Nanobody mutants against archaeal cell division protein SepF

Target, SepF: MALLKKPFSRSREEIQTVETDQYIDLGQLNFEEENPLGGSGMVKVAEIYRYEDVSSIAKPVYNGNILLVDYSAVQNDSLTLKRITTELKAVARDTNGDVAAIGKNLIVVTPNGIKVDRHKIKGGF

Starting nanobody, numbered sequentially along the chain: QVQLVESGGGLVQAGGSLRLSCAASGFTSLIMIMGWYRQAPGKQRELVAAINSRGSINYADFVKGRFTISRGNAKNTVYLQMNSLSVEDTAVYYCATGTYDGVGPETFDYWGQGTQVTVSS

Folding the sequences together gives this model.
Amino acid sequence: MALLKKPFSRSREEIQTVETDQYIDLGQLNFEEENPLGGSGMVKVAEIYRYEDVSSIAKPVYNGNILLVDYSAVQNDSLTLKRITTELKAVARDTNGDVAAIGKNLIVVTPNGIKVDRHKIKGGF
Amino acid sequence: QVQLVESGGGLVQAGGSLRLSCAASGFTSLIMIMGWYRQAPGKQRELVAAINSRGSINYADFVKGRFTISRGNAKNTVYLQMNSLSVEDTAVYYCATGTYDGVGPETFDYWGQGTQVTVSS
Repeated sequence: MALLKKPFSRSREEIQTVETDQYIDLGQLNFEEENPLGGSGMVKVAEIYRYEDVSSIAKPVYNGNILLVDYSAVQNDSLTLKRITTELKAVARDTNGDVAAIGKNLIVVTPNGIKVDRHKIKGGF
Repeated sequence: QVQLVESGGGLVQAGGSLRLSCAASGFTSLIMIMGWYRQAPGKQRELVAAINSRGSINYADFVKGRFTISRGNAKNTVYLQMNSLSVEDTAVYYCATGTYDGVGPETFDYWGQGTQVTVSS
């Protein structure tokens, strides 16, 4: 199936698998099983308990990952939520991504040109 | 969560004008769209106008330039200026907000209690 309707040949240097030990599942993202570089392209889930957590939980977005932020612990603190979302919007801007609320307790943050489609797809009934 | 309070409804003669206001409070930072729906007795709730966070506006066809939606300076208030009102505009008007850009009522997460607009001939 590398039938190549496109002229791309495999780059010589793309066969790399890199492991890191922090929070990396040793089964690591199978995304790299065909030689994409590892360490990015995951969806990370974080819980936030205070505004100061933003800098640490947002780091994966700068590494090319989508972040889901569970803000249930602060859902009734609108001032804190405003500060959090202001910072997450900056993270999305820095990474050419997007930020959106999903349901009533999650915020998604994306990088790398990935946008959240605000048109909801309805499942079958 | 988001709470919505509408105001500005009332009784007006045909040809007259009203301005509806809706103030959102609570967690409003990621609201993508705010708008107005209306429901006359025995009819389905229908879109009147919506404005998204980038200022893009969607009007229902029946508005025909008579109504104008706008956002307040604080971005958590939306207005509906209604001019050239007719009896067919009599309805309860609901403010709504959501995080999805769509105009079906199922895409809006939060709704106000509604404000009655009555147009007499």

All structures and binding effects described here are computed predictions, and none has been measured.

The first mutant carries F27H in the binder's CDR1. The starting design cannot be placed reliably on SepF, so F27 has no assignable partners. Set against this parent sequence, the mutant is predicted to bind less well. It has no dependable placement either, so contacts cannot explain why the more polar ring does worse. F27 stays.

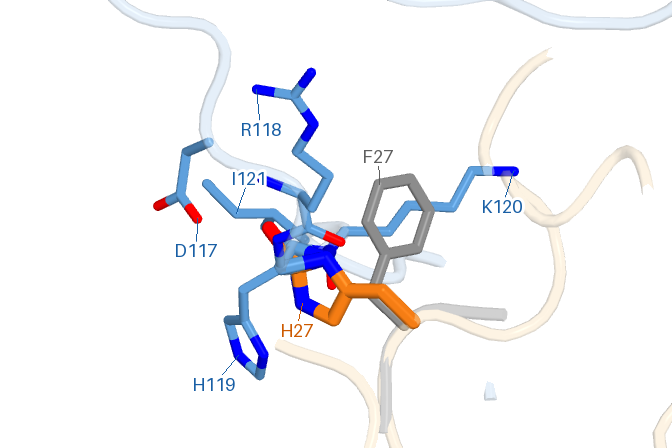
F27H near target D117 to I121, with the old binder laid onto the new pose, the old side chain in gray, the new one in orange and target residues in blue. These views use one predicted model apiece and draw its polar contacts as dashes; only those that persist from model to model count as bonds in the text.

T107D puts a carboxylate in CDR3, replacing a threonine whose partners are likewise unknown. Following this edit, predicted binding is enhanced. The binder now takes up a defined position, with its D107 forming a salt bridge to target K122. Pairing an acid with this lysine probably helps anchor CDR3 to the basic stretch near the target's C terminus. This mutant becomes the parent sequence.

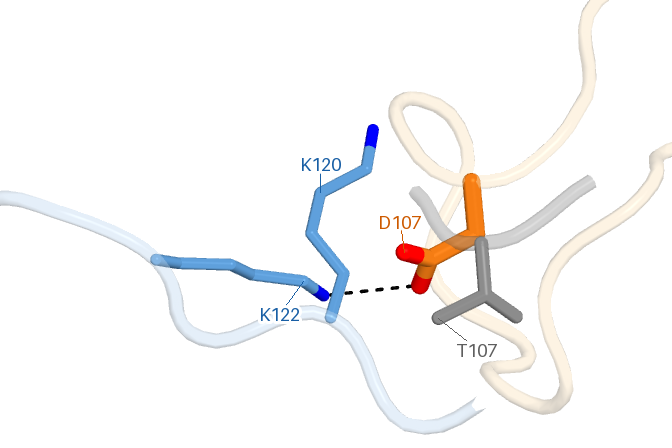
T107D with target K120 and K122.

The next mutant combines M32Y in CDR1 with T99V in CDR3. Binder M32 rests against target R118, and binder T99 against target A101. As a result of the pair, computed affinity increases. Both new residues keep the same partners. Elsewhere, binder S29 gains a backbone hydrogen bond to target K89, and binder Q1 trades its backbone hydrogen bond with target Q75 for packing. Tyrosine may offer the arginine a broader face, and valine, shaped like threonine but without the hydroxyl, may suit the alanine methyl better. Neither edit is tested alone, so the credit cannot be divided. Both enter the parent sequence.

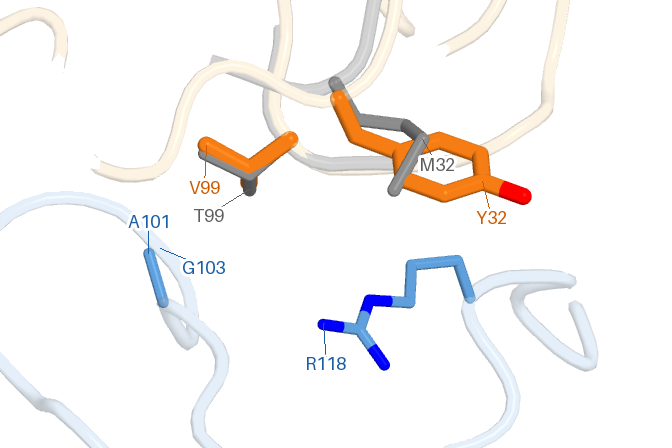
M32Y and T99V with target A101, G103 and R118.

F27L replaces the CDR1 ring, which now lies against target Y71 and the helix residues L81 and T85. Compared with the parent sequence, this mutant's modelled binding is inferior. The leucine still reaches Y71 and L81 but misses T85, while binder Q1 regains its backbone hydrogen bond with target Q75. Leucine is hydrophobic too, so the loss likely reflects the size and flat shape of the ring. F27 is retained.

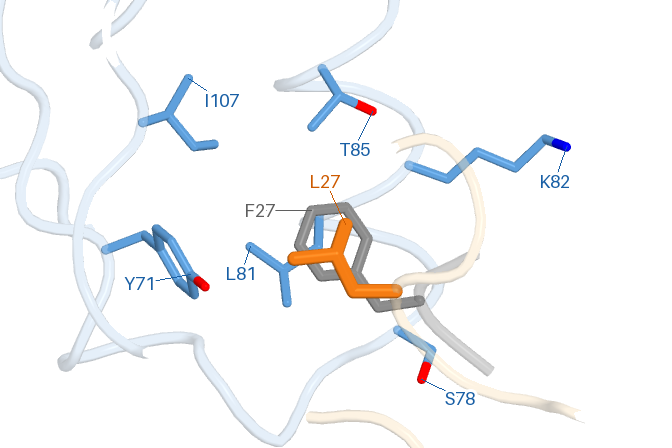
F27L among target Y71, S78, L81, K82, T85 and I107.

S29D adds a negative charge to CDR1. The serine hydrogen bonds to target T85 and, through the backbone, to target K89. After the edit, binding is predicted to be stronger. The aspartate instead sits against target K82 and T85 and forms a salt bridge with K82. Binder L30 also picks up target V99, and binder D107 adds a salt bridge to target K120. Matching the charge of the helix lysine is the likely benefit, perhaps helped by better seating of both loops. D29 joins the parent sequence.

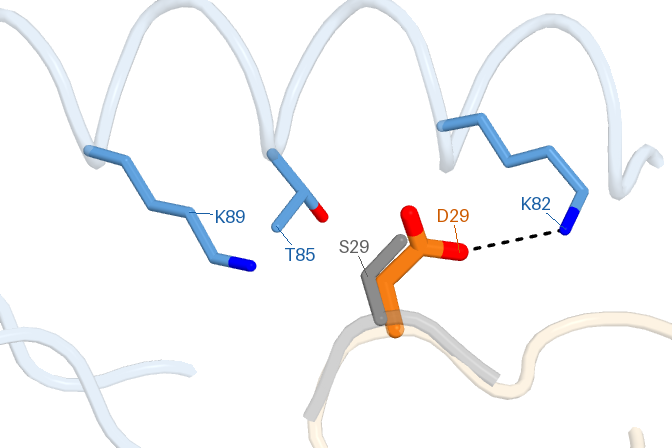
S29D beside target K82, T85 and K89.

L30I swaps a CDR1 leucine for its isomer. The leucine nestles between T85 on the target's helix and V99, A101 and I107 on its strands. With this edit, expected affinity falls sharply. The binder no longer has a reliable placement, so there are no new contacts to read. Isoleucine branches closer to the backbone and may not fit the space between helix and strands. The parent sequence keeps L30.

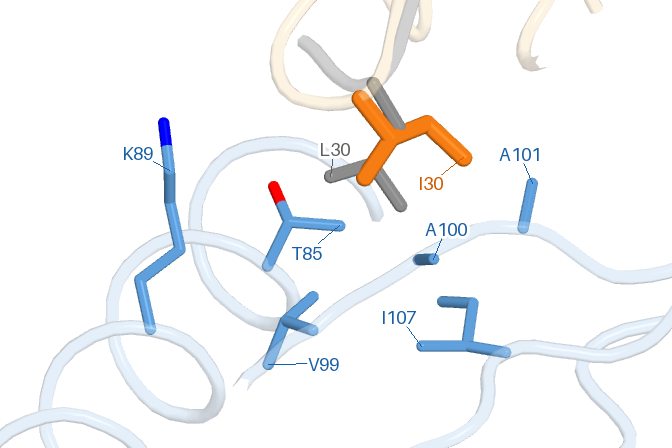
L30I with target T85, K89, V99, A100, A101 and I107.

D107S replaces the CDR3 acid that pairs with target K120 and K122. Against the parent sequence, the mutant comes out weaker in predicted binding. Serine makes no lasting contact with the target, and new packing of binder Y100 against target I102 does not compensate. Both serine and threonine do worse than aspartate here, which suggests that a hydroxyl cannot stand in for the charge. D107 stays.

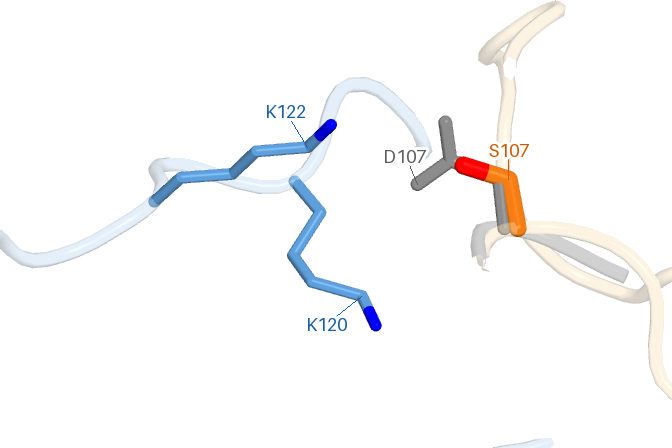
D107S with target K120 and K122.

V99I lengthens the binder's CDR3 valine, which touches target A101, by one carbon. Following the edit, modelled binding is greatly reduced. The isoleucine reaches target I102 and G103 as well as A101, and binder F27 picks up target T85. However, binder D29 no longer packs against target K82, binder D107 loses its salt bridge to target K120, and binder Y110 leaves target K104. The extra bulk probably shifts the binder, gaining local contact at the expense of the wider interface. The valine is kept.

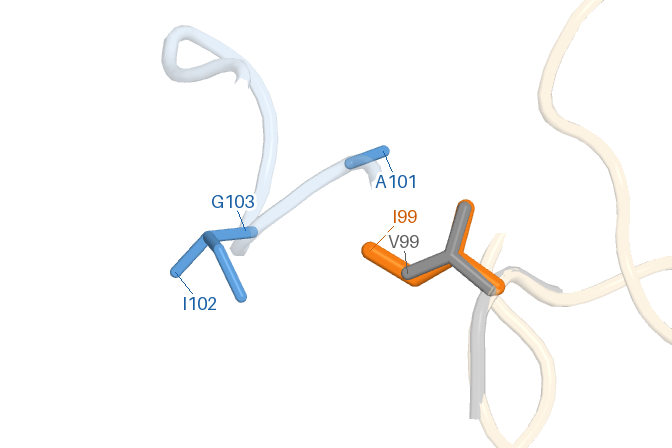
Binder edit V99I beside target A101, I102 and G103.

F27V puts a small branched side chain in place of the CDR1 ring, which in the current parent sequence touches target Y71 and L81. As a result, predicted affinity drops steeply. Valine keeps both partners, but binder D29 exchanges packing against target T85 for a hydrogen bond and gains a backbone hydrogen bond to target K89. The salt bridge from binder D107 to target K120 is lost. As with leucine, a smaller side chain seems to fill this patch poorly, even with the same neighbours. F27 remains.

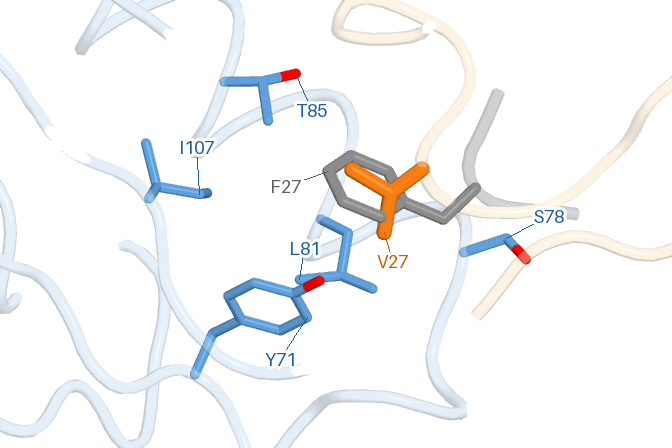
F27V among target Y71, S78, L81, T85 and I107.

D29S and Y100W are made together, in CDR1 and CDR3. Binder D29 lies against target K82 and T85 and pairs with the lysine's charge, while binder Y100 hydrogen bonds to the backbone of target G103 and leans on target K120. Set beside the parent sequence, the double mutant is far inferior in computed binding. No trustworthy arrangement of the complex emerges. D29S undoes an earlier gain, and tryptophan may be too large for the tyrosine's place, but their effects cannot be separated. Neither is carried forward.

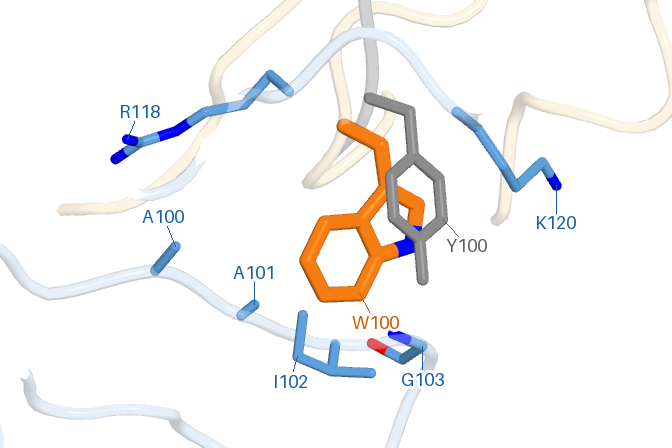
Y100W, with the mutant laid onto the earlier design's pose, near target A100 to G103, R118 and K120.

Y100F removes only the hydroxyl from the binder tyrosine that bonds to target G103 and rests on target K120. After this edit, predicted binding is reduced. The ring packs against target I102, R118 and K120, but the hydrogen bond is gone. Binder D29 also loses its packing with target K82, and binder D107 its salt bridge with target K120. The hydroxyl likely holds the ring in a position that suits the rest of the interface. Y100 stays.

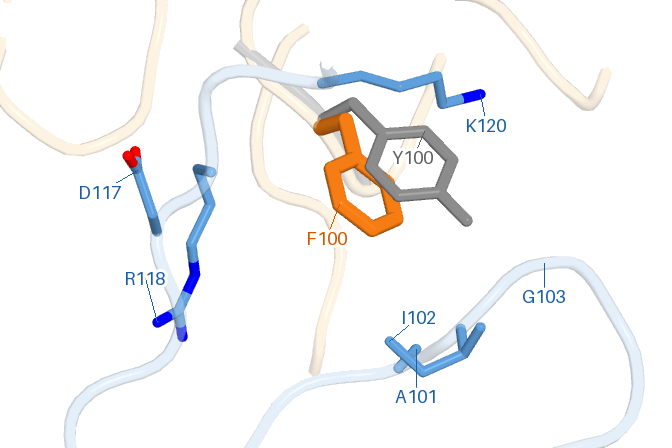
Y100F with target A101, I102, G103, D117, R118 and K120.

Another mutant pairs T28I in CDR1 with Y100D in CDR3. Binder T28 has no consistent target partner, whereas Y100 engages target G103 and K120. With these edits, expected affinity decreases greatly. The binder's position is too uncertain to assign contacts. Loss of the tyrosine is a plausible cause, given Y100F, though T28I may also contribute. The parent sequence is unchanged.

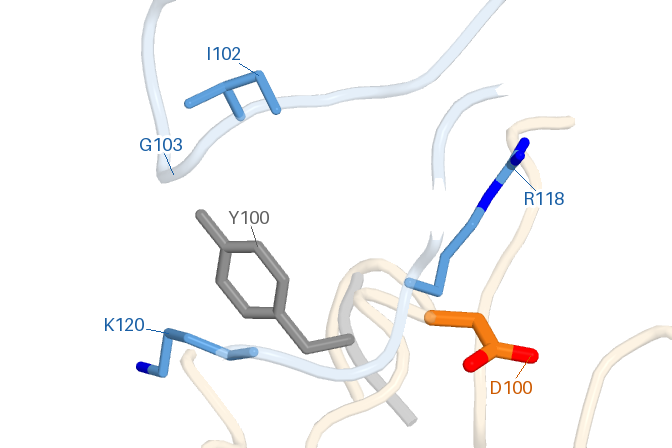
Y100D, with the mutant laid onto the earlier design's pose, near target I102, G103, R118 and K120.

Y100N substitutes a short amide for the binder tyrosine spanning target G103 and K120. Compared with the parent sequence, this mutant is predicted to bind far less well. Asparagine still touches K120 but makes no bond to G103. At target T85, binder F27 gains packing and binder D29 switches from packing to a hydrogen bond. The amide is probably too short to replace the hydroxyl, and the larger penalty than with phenylalanine suggests that the ring matters too. The edit is dropped.

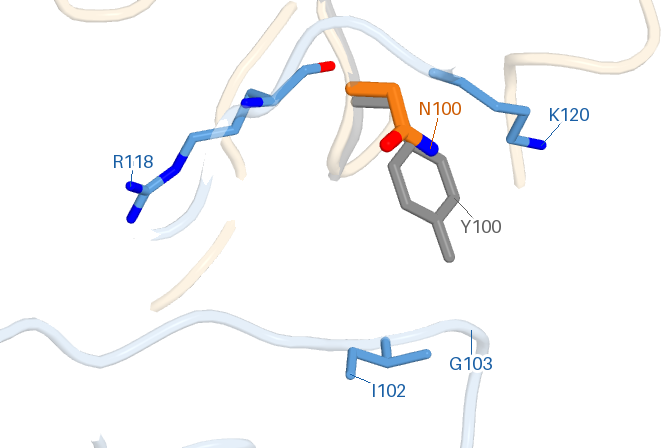
Y100N with target I102, G103, R118 and K120.

S56I in CDR2 is combined with Y100D. Binder S56 makes no regular contact with SepF, while Y100 again starts out against target G103 and K120. Following the two edits, computed binding is much weaker. The isoleucine finds no steady partner, and the aspartate touches K120 without forming a salt bridge. Binder D29 loses its packing with target K82, and binder L30 loses target V99. Y100D is not isolated here either, but its presence in two poorly performing mutants suggests that an acid cannot replace the tyrosine, even beside a lysine. Neither edit is kept.

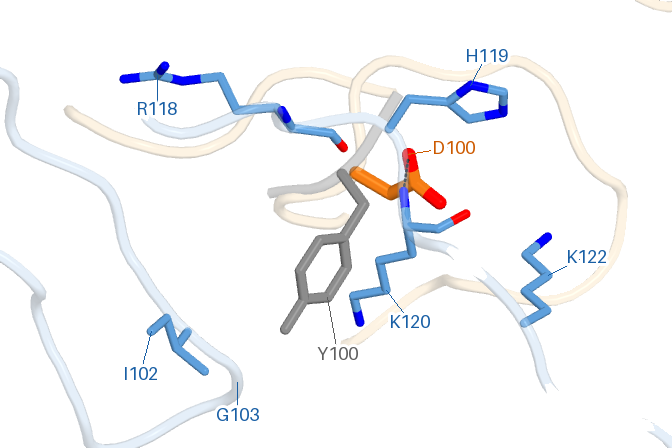
Y100D with target I102, G103, R118, H119, K120 and K122.

D109N neutralizes a CDR3 aspartate that lies against target K104. As a result, modelled affinity decreases. The asparagine only grazes target G103 and K104. The two side chains are nearly the same size, so attraction to the lysine probably helps hold the aspartate close, although no salt bridge is seen. D109 is retained.

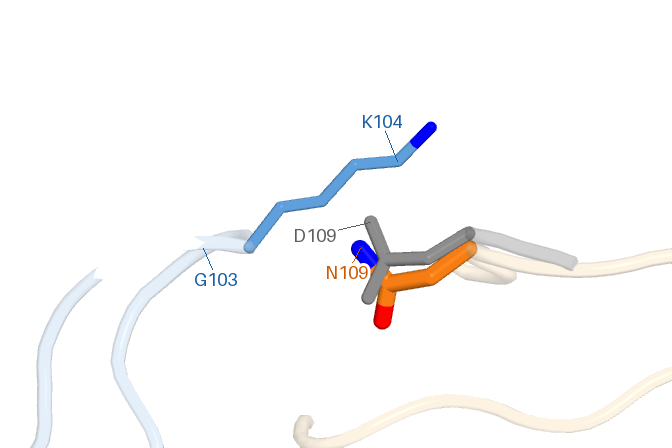
D109N beside target G103 and K104.

The best design overall carries S29D, M32Y, T99V and T107D. It is predicted to bind far better than the start, with moderate confidence in the modelled interface.

Final nanobody: QVQLVESGGGLVQAGGSLRLSCAASGFTDLIYIMGWYRQAPGKQRELVAAINSRGSINYADFVKGRFTISRGNAKNTVYLQMNSLSVEDTAVYYCATGVYDGVGPEDFDYWGQGTQVTVSS

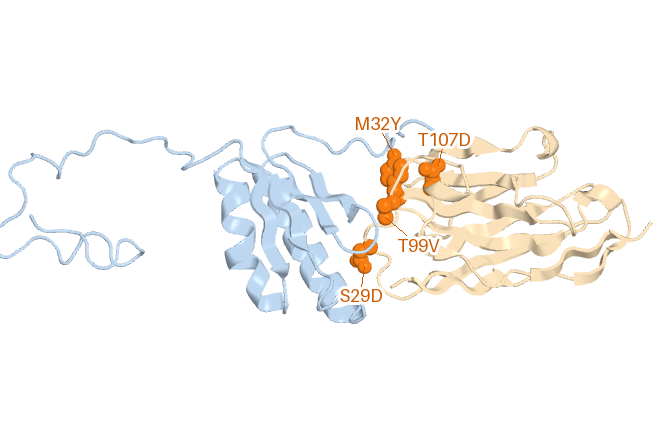
The whole final complex, with the target in pale blue, the binder in pale orange and the side chains that differ from the start as orange spheres.

The predictions favor a binder with closely fitted hydrophobic side chains and acids facing SepF's lysines. In CDR1, they favor phenylalanine at 27 against target Y71 and L81, leucine at 30 between the target's helix and strands, and aspartate at 29 for target K82. Binder Y32 and V99, against target R118 and A101, are favored as a pair.

In CDR3, they favor tyrosine at 100, with its ring on target K120 and its hydroxyl on the target G103 backbone, plus aspartates at 107 for target K120 and K122 and at 109 for target K104. Binder Q1, D101, E106 and Y110 also contact target Q75, R118, K122 and K104 respectively, though no edit tests them. The predictions argue against histidine or smaller aliphatic residues at binder position 27, isoleucine at 30 or 99, giving up the ring or hydroxyl at 100, and removing the charge at 29, 107 or 109.